Substitutions in a minibinder against a MerR family transcriptional regulator

Target, a MerR family regulator from Erwiniaceae: MQIGKLASLTGVSIRMLRYYEKAGLLHPTRSGTNYRHFSQQDVETVRQVLMLNAAGFTLPVIRSLLNCVSSGSAPCEALQVKVHEQLDVIERQMADLDESRGLLQGLLGR

Starting binder, 91 residues: VSKSDLSNAAANLAQKTAIEQYLVLTLLALRIFLAQNKKKKKISKKTKKEIKKLIKILKKLQKKVNKNKFSKKDLRKMKKGIRAAFKIISQ

Backbone model:
């Protein structure tokens, strides 16, 4: 798929997707035609980057985390500690929401 | 539209966002753990299979959340899967 389709599927601007590529988070192919070609995996990568960025990680840290998953070449132990810290924060947020949600789920009729 | 209806809509969006972030981070933690254990530390074949099974379960739940098909039963399954993941990683 071209960058415009990727932008449509992810809700991320073309400018931001080019920034993700420059930051080393996306690696499109350029066979023969000089057009960037993205895959369905790139859709999942962009969504993952958005969620990690929303969870408080910067793009350089996200790149290191993803490199750690693929190659194990980054300082993965320190990055794993950062991930566990953020998991604890989100687990606390979910516990607080779960208490409130118990009152509200009946109103949503599900 | 009542004030409680707007509050319910906001709570549902916040819950979905938190669930999405929790699934992404848990999947990432499991994948980092596998990568670390390929290079430095050997884990049992049974533990490796258990981690891969957890990743499959959590990825299915992630797809349900993305399609707005995430049920109360799915939430319980997610919490159980995440607790299992923490137990493995924290050893």

The site was a mostly helical face of the target. Binder helix 1 ran from target L104 and R101, across a hydrophobic stretch that included M94, I90, L87, F57 and L52, to V69 and C76, which flank a short loop. Binder helix 3 lay against target H84, L87, M94 and D98. All structures and rankings here were computational predictions, and none was tested at the bench.

1. L25→Y changed a leucine in binder helix 1 that sat among target A55, F57, Q86, L87 and I90. The mutant ranked lower than the starting design, which remained the current lead. The tyrosine could not be placed reliably, so its contacts were unknown. Its large, hydroxyl-bearing ring may have fitted poorly in this mostly nonpolar pocket.

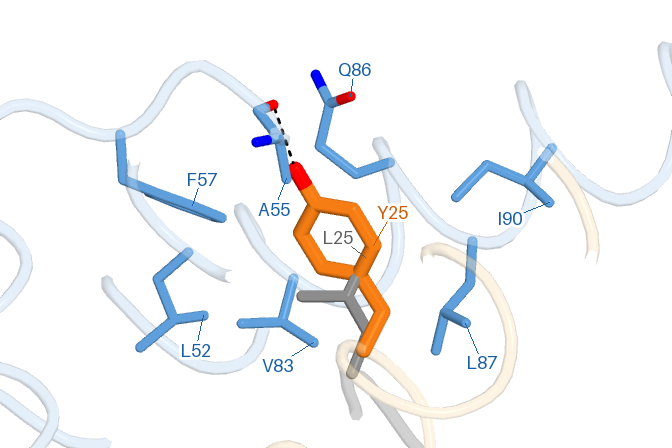
Binder L25→Y, with the old side chain in gray, the new one in orange, and target residues including F57, L87 and I90 in blue. Throughout, dashed lines are the polar contacts of just the one model drawn; only those that persist from model to model count as bonds in the text.

2. Q15→A shortened a helix 1 glutamine that only grazed target L97, D98 and R101. The ranking was about the same, and the substitution was not kept. Alanine still brushed target L97, which suggested that the amide had contributed little.

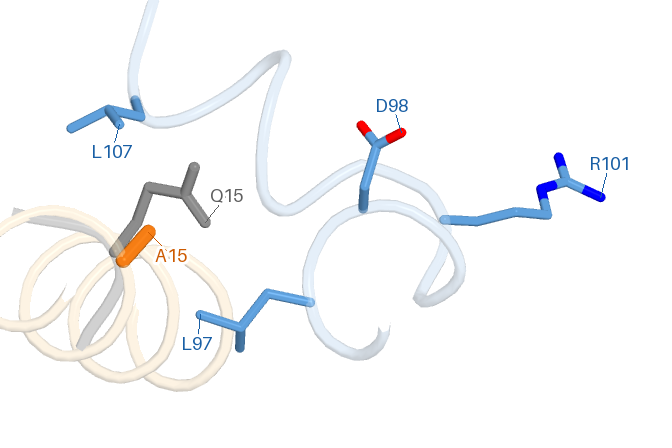
Binder Q15→A near target L97, D98 and R101.

3. Q36→I replaced a glutamine, late in helix 1, that rested on target C76. This mutant ranked higher and became the current lead. Isoleucine lay against target G72, C76 and E77, while binder K40 gained a salt bridge to target E77 and binder L25 reached target V83. A branched nonpolar side chain probably covered the surface beside the loop better than a flexible amide.

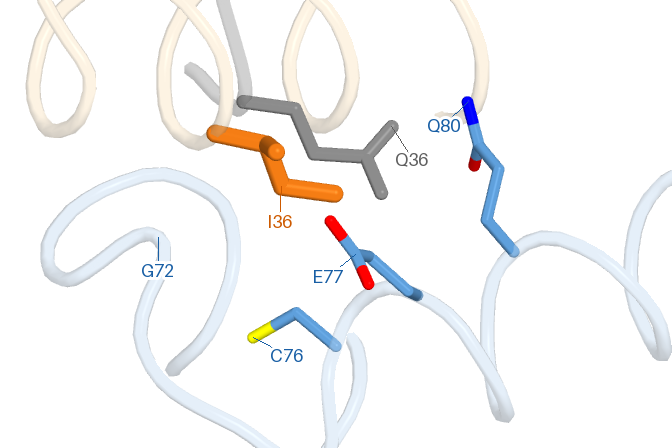
Binder Q36→I with target G72, C76, E77 and Q80.

4. A18→S added a hydroxyl to a helix 1 alanine that contacted target M94. It ranked lower and was dropped. Serine only skimmed target I90, Q93, M94 and L97, and binder Q21 lost its hydrogen bond to the target A54 backbone and its contact with target A55. A polar group was probably costly to bury against this greasy patch without a partner.

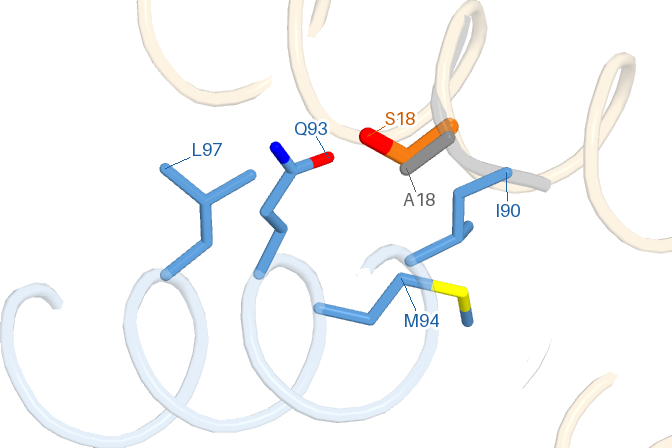
Binder A18→S facing target I90, Q93, M94 and L97.

5. F86→M exchanged a helix 3 ring, which lay on target H84 and L87, for a flexible chain. The mutant ranked higher and was carried forward. Methionine contacted target L87, and binder Y22 lost its hydrogen bond to target E91. These contacts did not explain the gain.

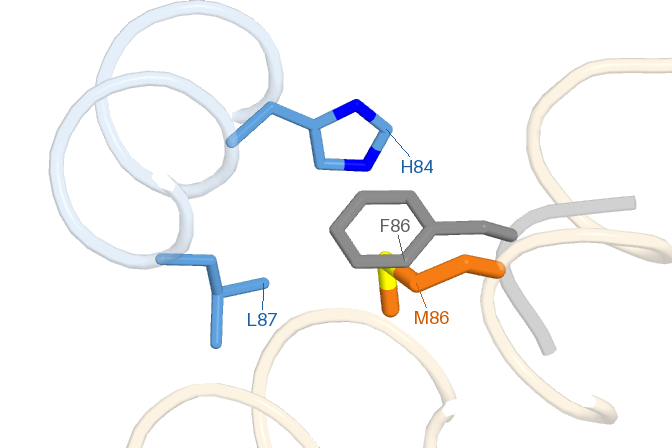
Binder F86→M beside target H84 and L87.

6. I36→S put a small polar residue where isoleucine had covered target G72, C76 and E77. It ranked far lower, so isoleucine stayed. Serine hardly reached target G72 and C76, and the salt bridge from binder K40 to target E77 disappeared. Nonpolar bulk here seemed both to fill the surface and to support the neighboring ion pair.

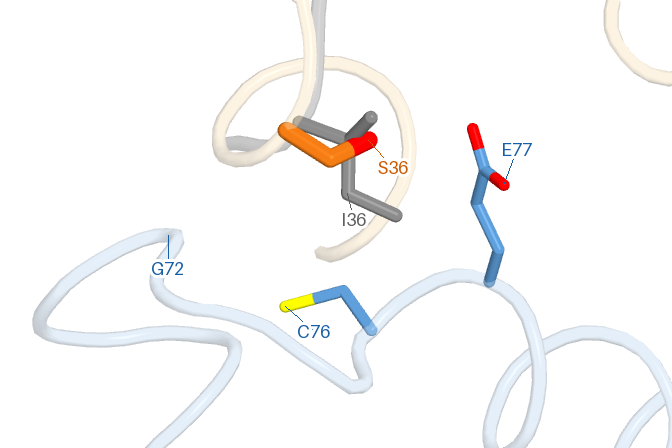
Binder I36→S with target G72, C76 and E77.

7. A11→Y and A18→L enlarged two helix 1 alanines, the first touching target R101 and the second by now only loosely near target I90, M94 and L97. The double mutant ranked higher and took over as the current lead. Tyrosine lay on target L97 and R101 and hydrogen-bonded to D98. Leucine met target Q93 and M94, although binder Q21 lost contact with target I90. Both larger side chains plausibly filled open space, but their contributions could not be separated.

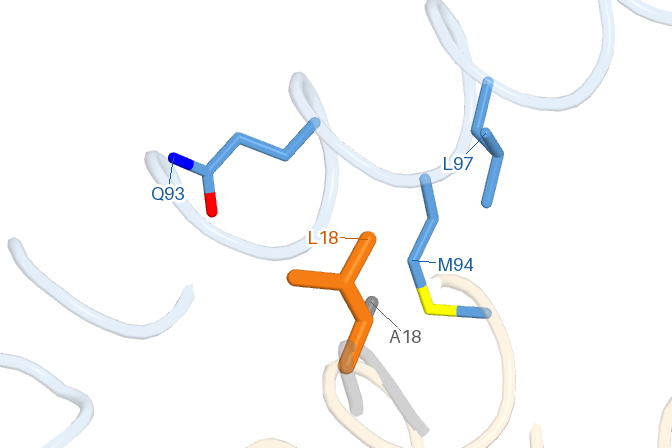
Binder A18→L near target Q93, M94 and L97.

8. N12→R and K39→E altered charges toward either end of helix 1. Binder N12 had no persistent target contact in the current lead, and binder K39 brushed target S71, G72 and S73. The ranking hardly moved, and neither was kept. Arginine found no stable partner and glutamate only grazed target G72, so both probably faced mostly solvent.

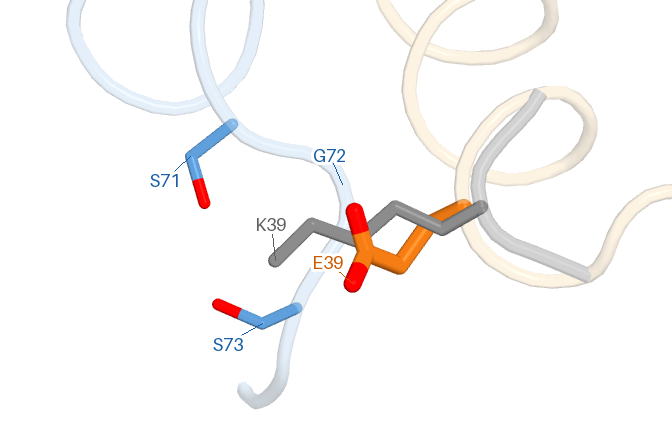
Binder K39→E beside target S71, G72 and S73.

9. G81→A added a methyl group at a helix 3 position with no lasting target contact. The mutant ranked about level with the current lead and was set aside. Alanine did not engage the target either, and its usual advantage over glycine in a helix brought no evident benefit.

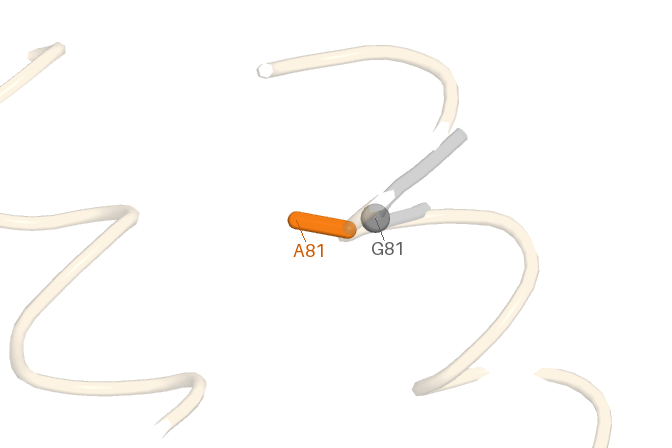
Binder G81→A, with no target residue close enough to draw.

10. A35→S and I36→K made adjacent binder positions polar, where alanine had touched target V69 and isoleucine had touched target G72, C76 and E77. The pair ranked lower and was discarded. Serine stayed on target V69 and hydrogen-bonded to the backbone of C68, V69 and G72. Lysine lay on target E77 and hydrogen-bonded to Q80, but gave up G72 and C76. The new polar bonds apparently did not repay the lost packing, though neither substitution was tested alone.

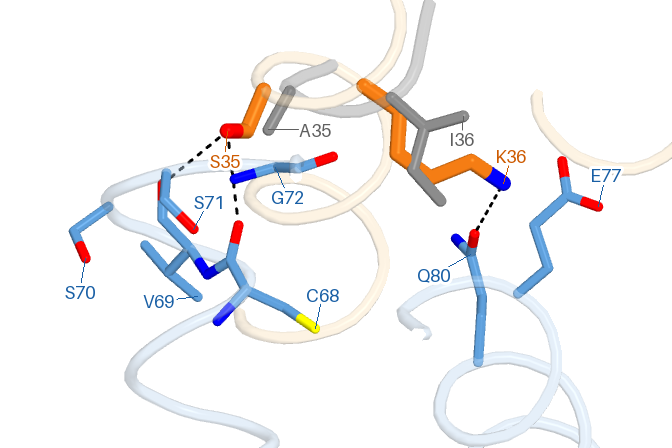
Binder A35→S and I36→K with target C68, V69, G72, E77 and Q80.

11. R31→D reversed the charge of a helix 1 residue resting on target V69, while K39→R replaced the binder lysine that skimmed the target loop. The ranking was essentially unchanged, and the current lead stood. Aspartate still touched target V69. Arginine lay along target G72 and S73, hydrogen-bonded to the G72 backbone and formed a salt bridge with E77. Such exposed interactions may have been worth little, or the substitutions may have offset each other.

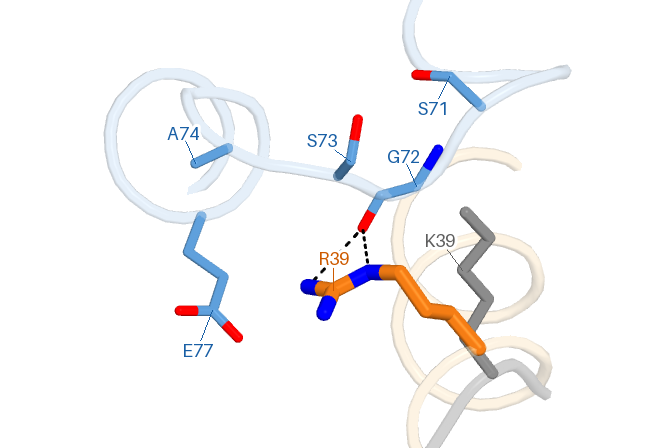
Binder K39→R near target G72, S73 and E77.

12. S71→T, in a binder loop, was combined with I82→A in helix 3, and neither original residue had a steady hold on the target. This mutant ranked higher, and both substitutions were retained. The new residues also stayed off the target, but binder L18 gained contact with target I90 and binder Y22 recovered its hydrogen bond to target E91. The effect was presumably indirect, perhaps a small resettling of the binder helices, and could not be assigned to either substitution.

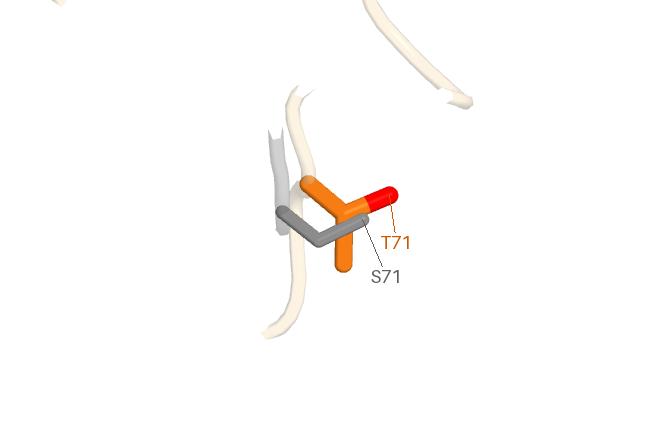
Binder S71→T, with no target residue near enough to show.

13. E20→T replaced a helix 1 glutamate that leaned on target M51. The mutant ranked lower and was not pursued. Threonine kept that contact and binder Q21 gained a hydrogen bond to the target A54 backbone. However, binder L25 moved off target L52 and V83 toward I90, with binder L28 taking up target V83. A β-branched residue may have disturbed how the helix sat over the pocket.

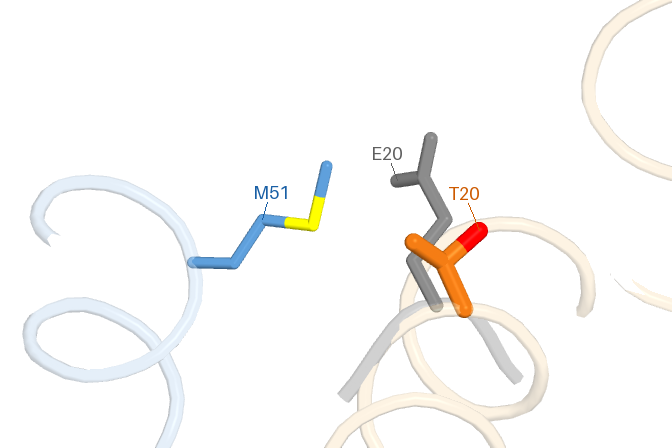
Binder E20→T beside target M51.

14. L25→I moved the branch point of the leucine then nestled among target L52, F57, V83, Q86 and L87. It ranked lower, and leucine was kept. Isoleucine held on to target F57 and L87 alone. Binder E20 lost target M51, although binder I32 and I89 picked up target L65 and Q80, respectively. Together with the tyrosine mutant, this suggested that the pocket selected for leucine's shape as well as its hydrophobicity.

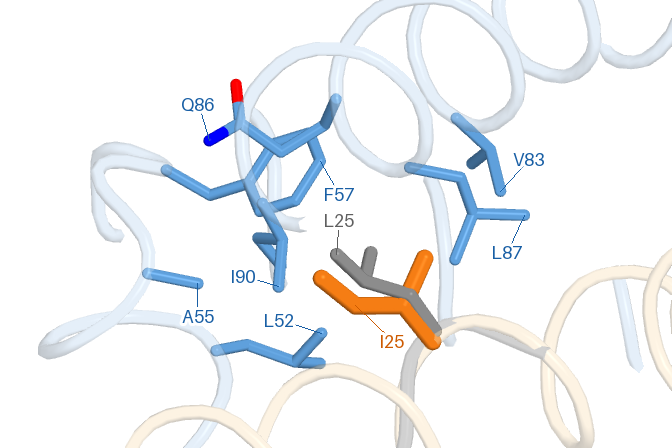
Binder L25→I among target L52, F57, V83, Q86 and L87.

15. E20→I put a hydrophobic residue in place of the glutamate on target M51. The result ranked lower than the current lead, which was retained. Isoleucine made only glancing contact with target M51, and binder L25 again traded target L52 and V83 for I90. Polar threonine and nonpolar isoleucine had produced the same shift, pointing to their shared β-branching or to the loss of glutamate itself.

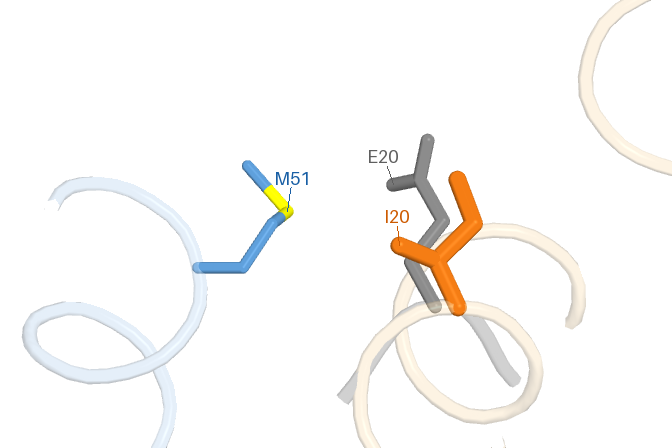
Binder E20→I beside target M51.

16. Y11→L removed the binder ring that lay on target L97 and R101 and hydrogen-bonded to D98. The mutant ranked about the same, so tyrosine stayed. Leucine kept target L97 and R101 and bonded to R101 through its backbone. Binder N12 and Q15 also gained hydrogen bonds to target R101, and binder S4 reached target L108. The bond to target D98 therefore appeared replaceable.

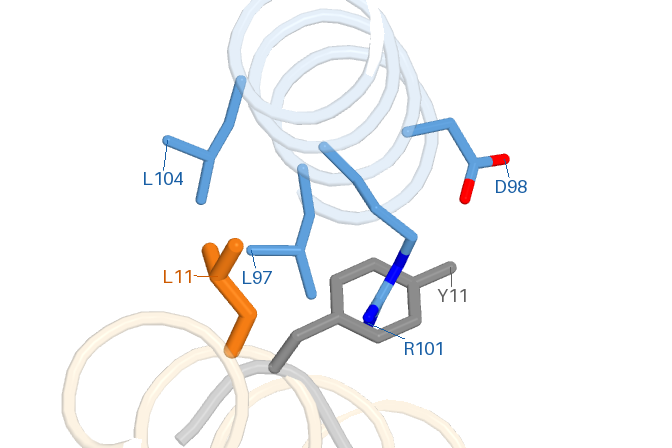
Binder Y11→L with target L97, D98, R101 and L104.

17. N8→D and I32→Y changed a helix 1 asparagine that grazed target Q105 and an isoleucine seated on target C68 and Q80. The combination ranked far lower and was rejected. Aspartate formed salt bridges with target R101 and R110, and tyrosine contacted target C68, V69 and Q80. Nearby, binder A29 lost its backbone hydrogen bond to target Q80, binder A35 left target V69, and binder I36 left target C76. The ring may have wedged this part of the helix away, although a cost from the aspartate could not be excluded.

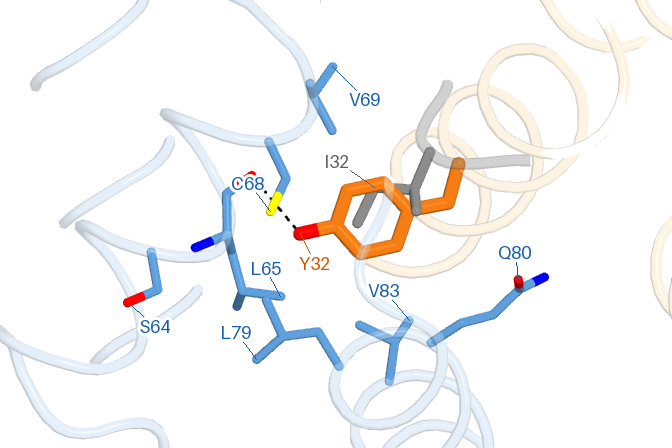
Binder I32→Y among target L65, C68, V69 and Q80.

18. Y11→A trimmed the tyrosine that engaged target L97, D98 and R101, and I36→E put a charge where isoleucine met target G72, C76 and E77. This mutant ranked lower and was not kept. Alanine retained only target R101, and glutamate only target C76. Binder N12 and Q15 gained hydrogen bonds to target R101, but binder A14, K40 and I89 lost target L97, E77 and H84, respectively. Reduced packing and repulsion from target E77 were both plausible causes, and the pairing left them unresolved.

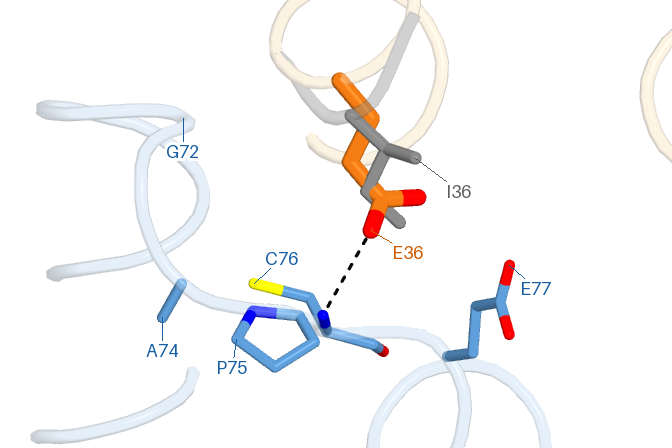
Binder I36→E near target G72, C76 and E77.

The best design was mutant 12, which carried A11→Y, A18→L, Q36→I, S71→T, I82→A and F86→M. It ranked far higher than the starting binder, and its interface was predicted with confidence.

Final sequence: VSKSDLSNAAYNLAQKTLIEQYLVLTLLALRIFLAINKKKKKISKKTKKEIKKLIKILKKLQKKVNKNKFTKKDLRKMKKGARAAMKIISQ

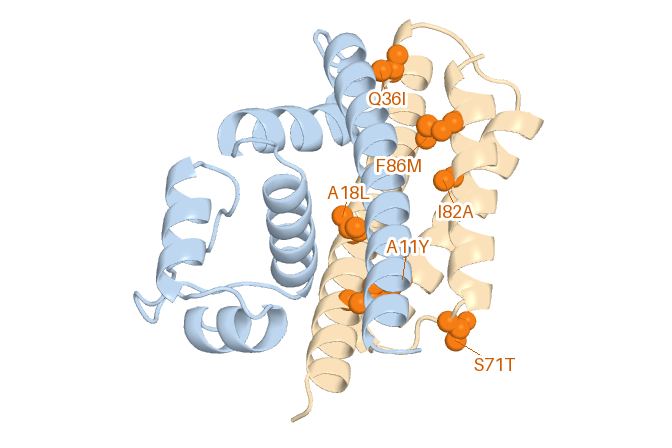
The whole final complex, with the target in pale blue, the binder in pale orange and side chains that differ from the start as orange spheres.

Overall, the predictions favored a well-fitted, largely nonpolar face along binder helix 1. Its clearest preferences were leucine at position 25, in the pocket around target L52, F57, V83 and L87, and isoleucine at 36, against target G72, C76 and E77 with binder K40 pairing with that glutamate. Leucine at binder position 18, over target M94, was favored together with a large residue at 11, where tyrosine and leucine served about equally. The predictions also preferred glutamate at binder position 20 and methionine at 86, and the threonine and alanine pair at 71 and 82 helped without contacting the target. Binder Y22, V24 and L28 belonged to the interface but were never varied.

The predictions disfavored serine at binder positions 18 and 36, threonine or isoleucine at 20, and tyrosine or isoleucine at 25. On the weaker evidence of double mutants, they also argued against a charge at 36 and against replacing isoleucine at 32 with a bulky ring. Extra hydrogen bonds and salt bridges at the edges were no reliable route to a higher ranking, and the predictions favored keeping the central packing intact.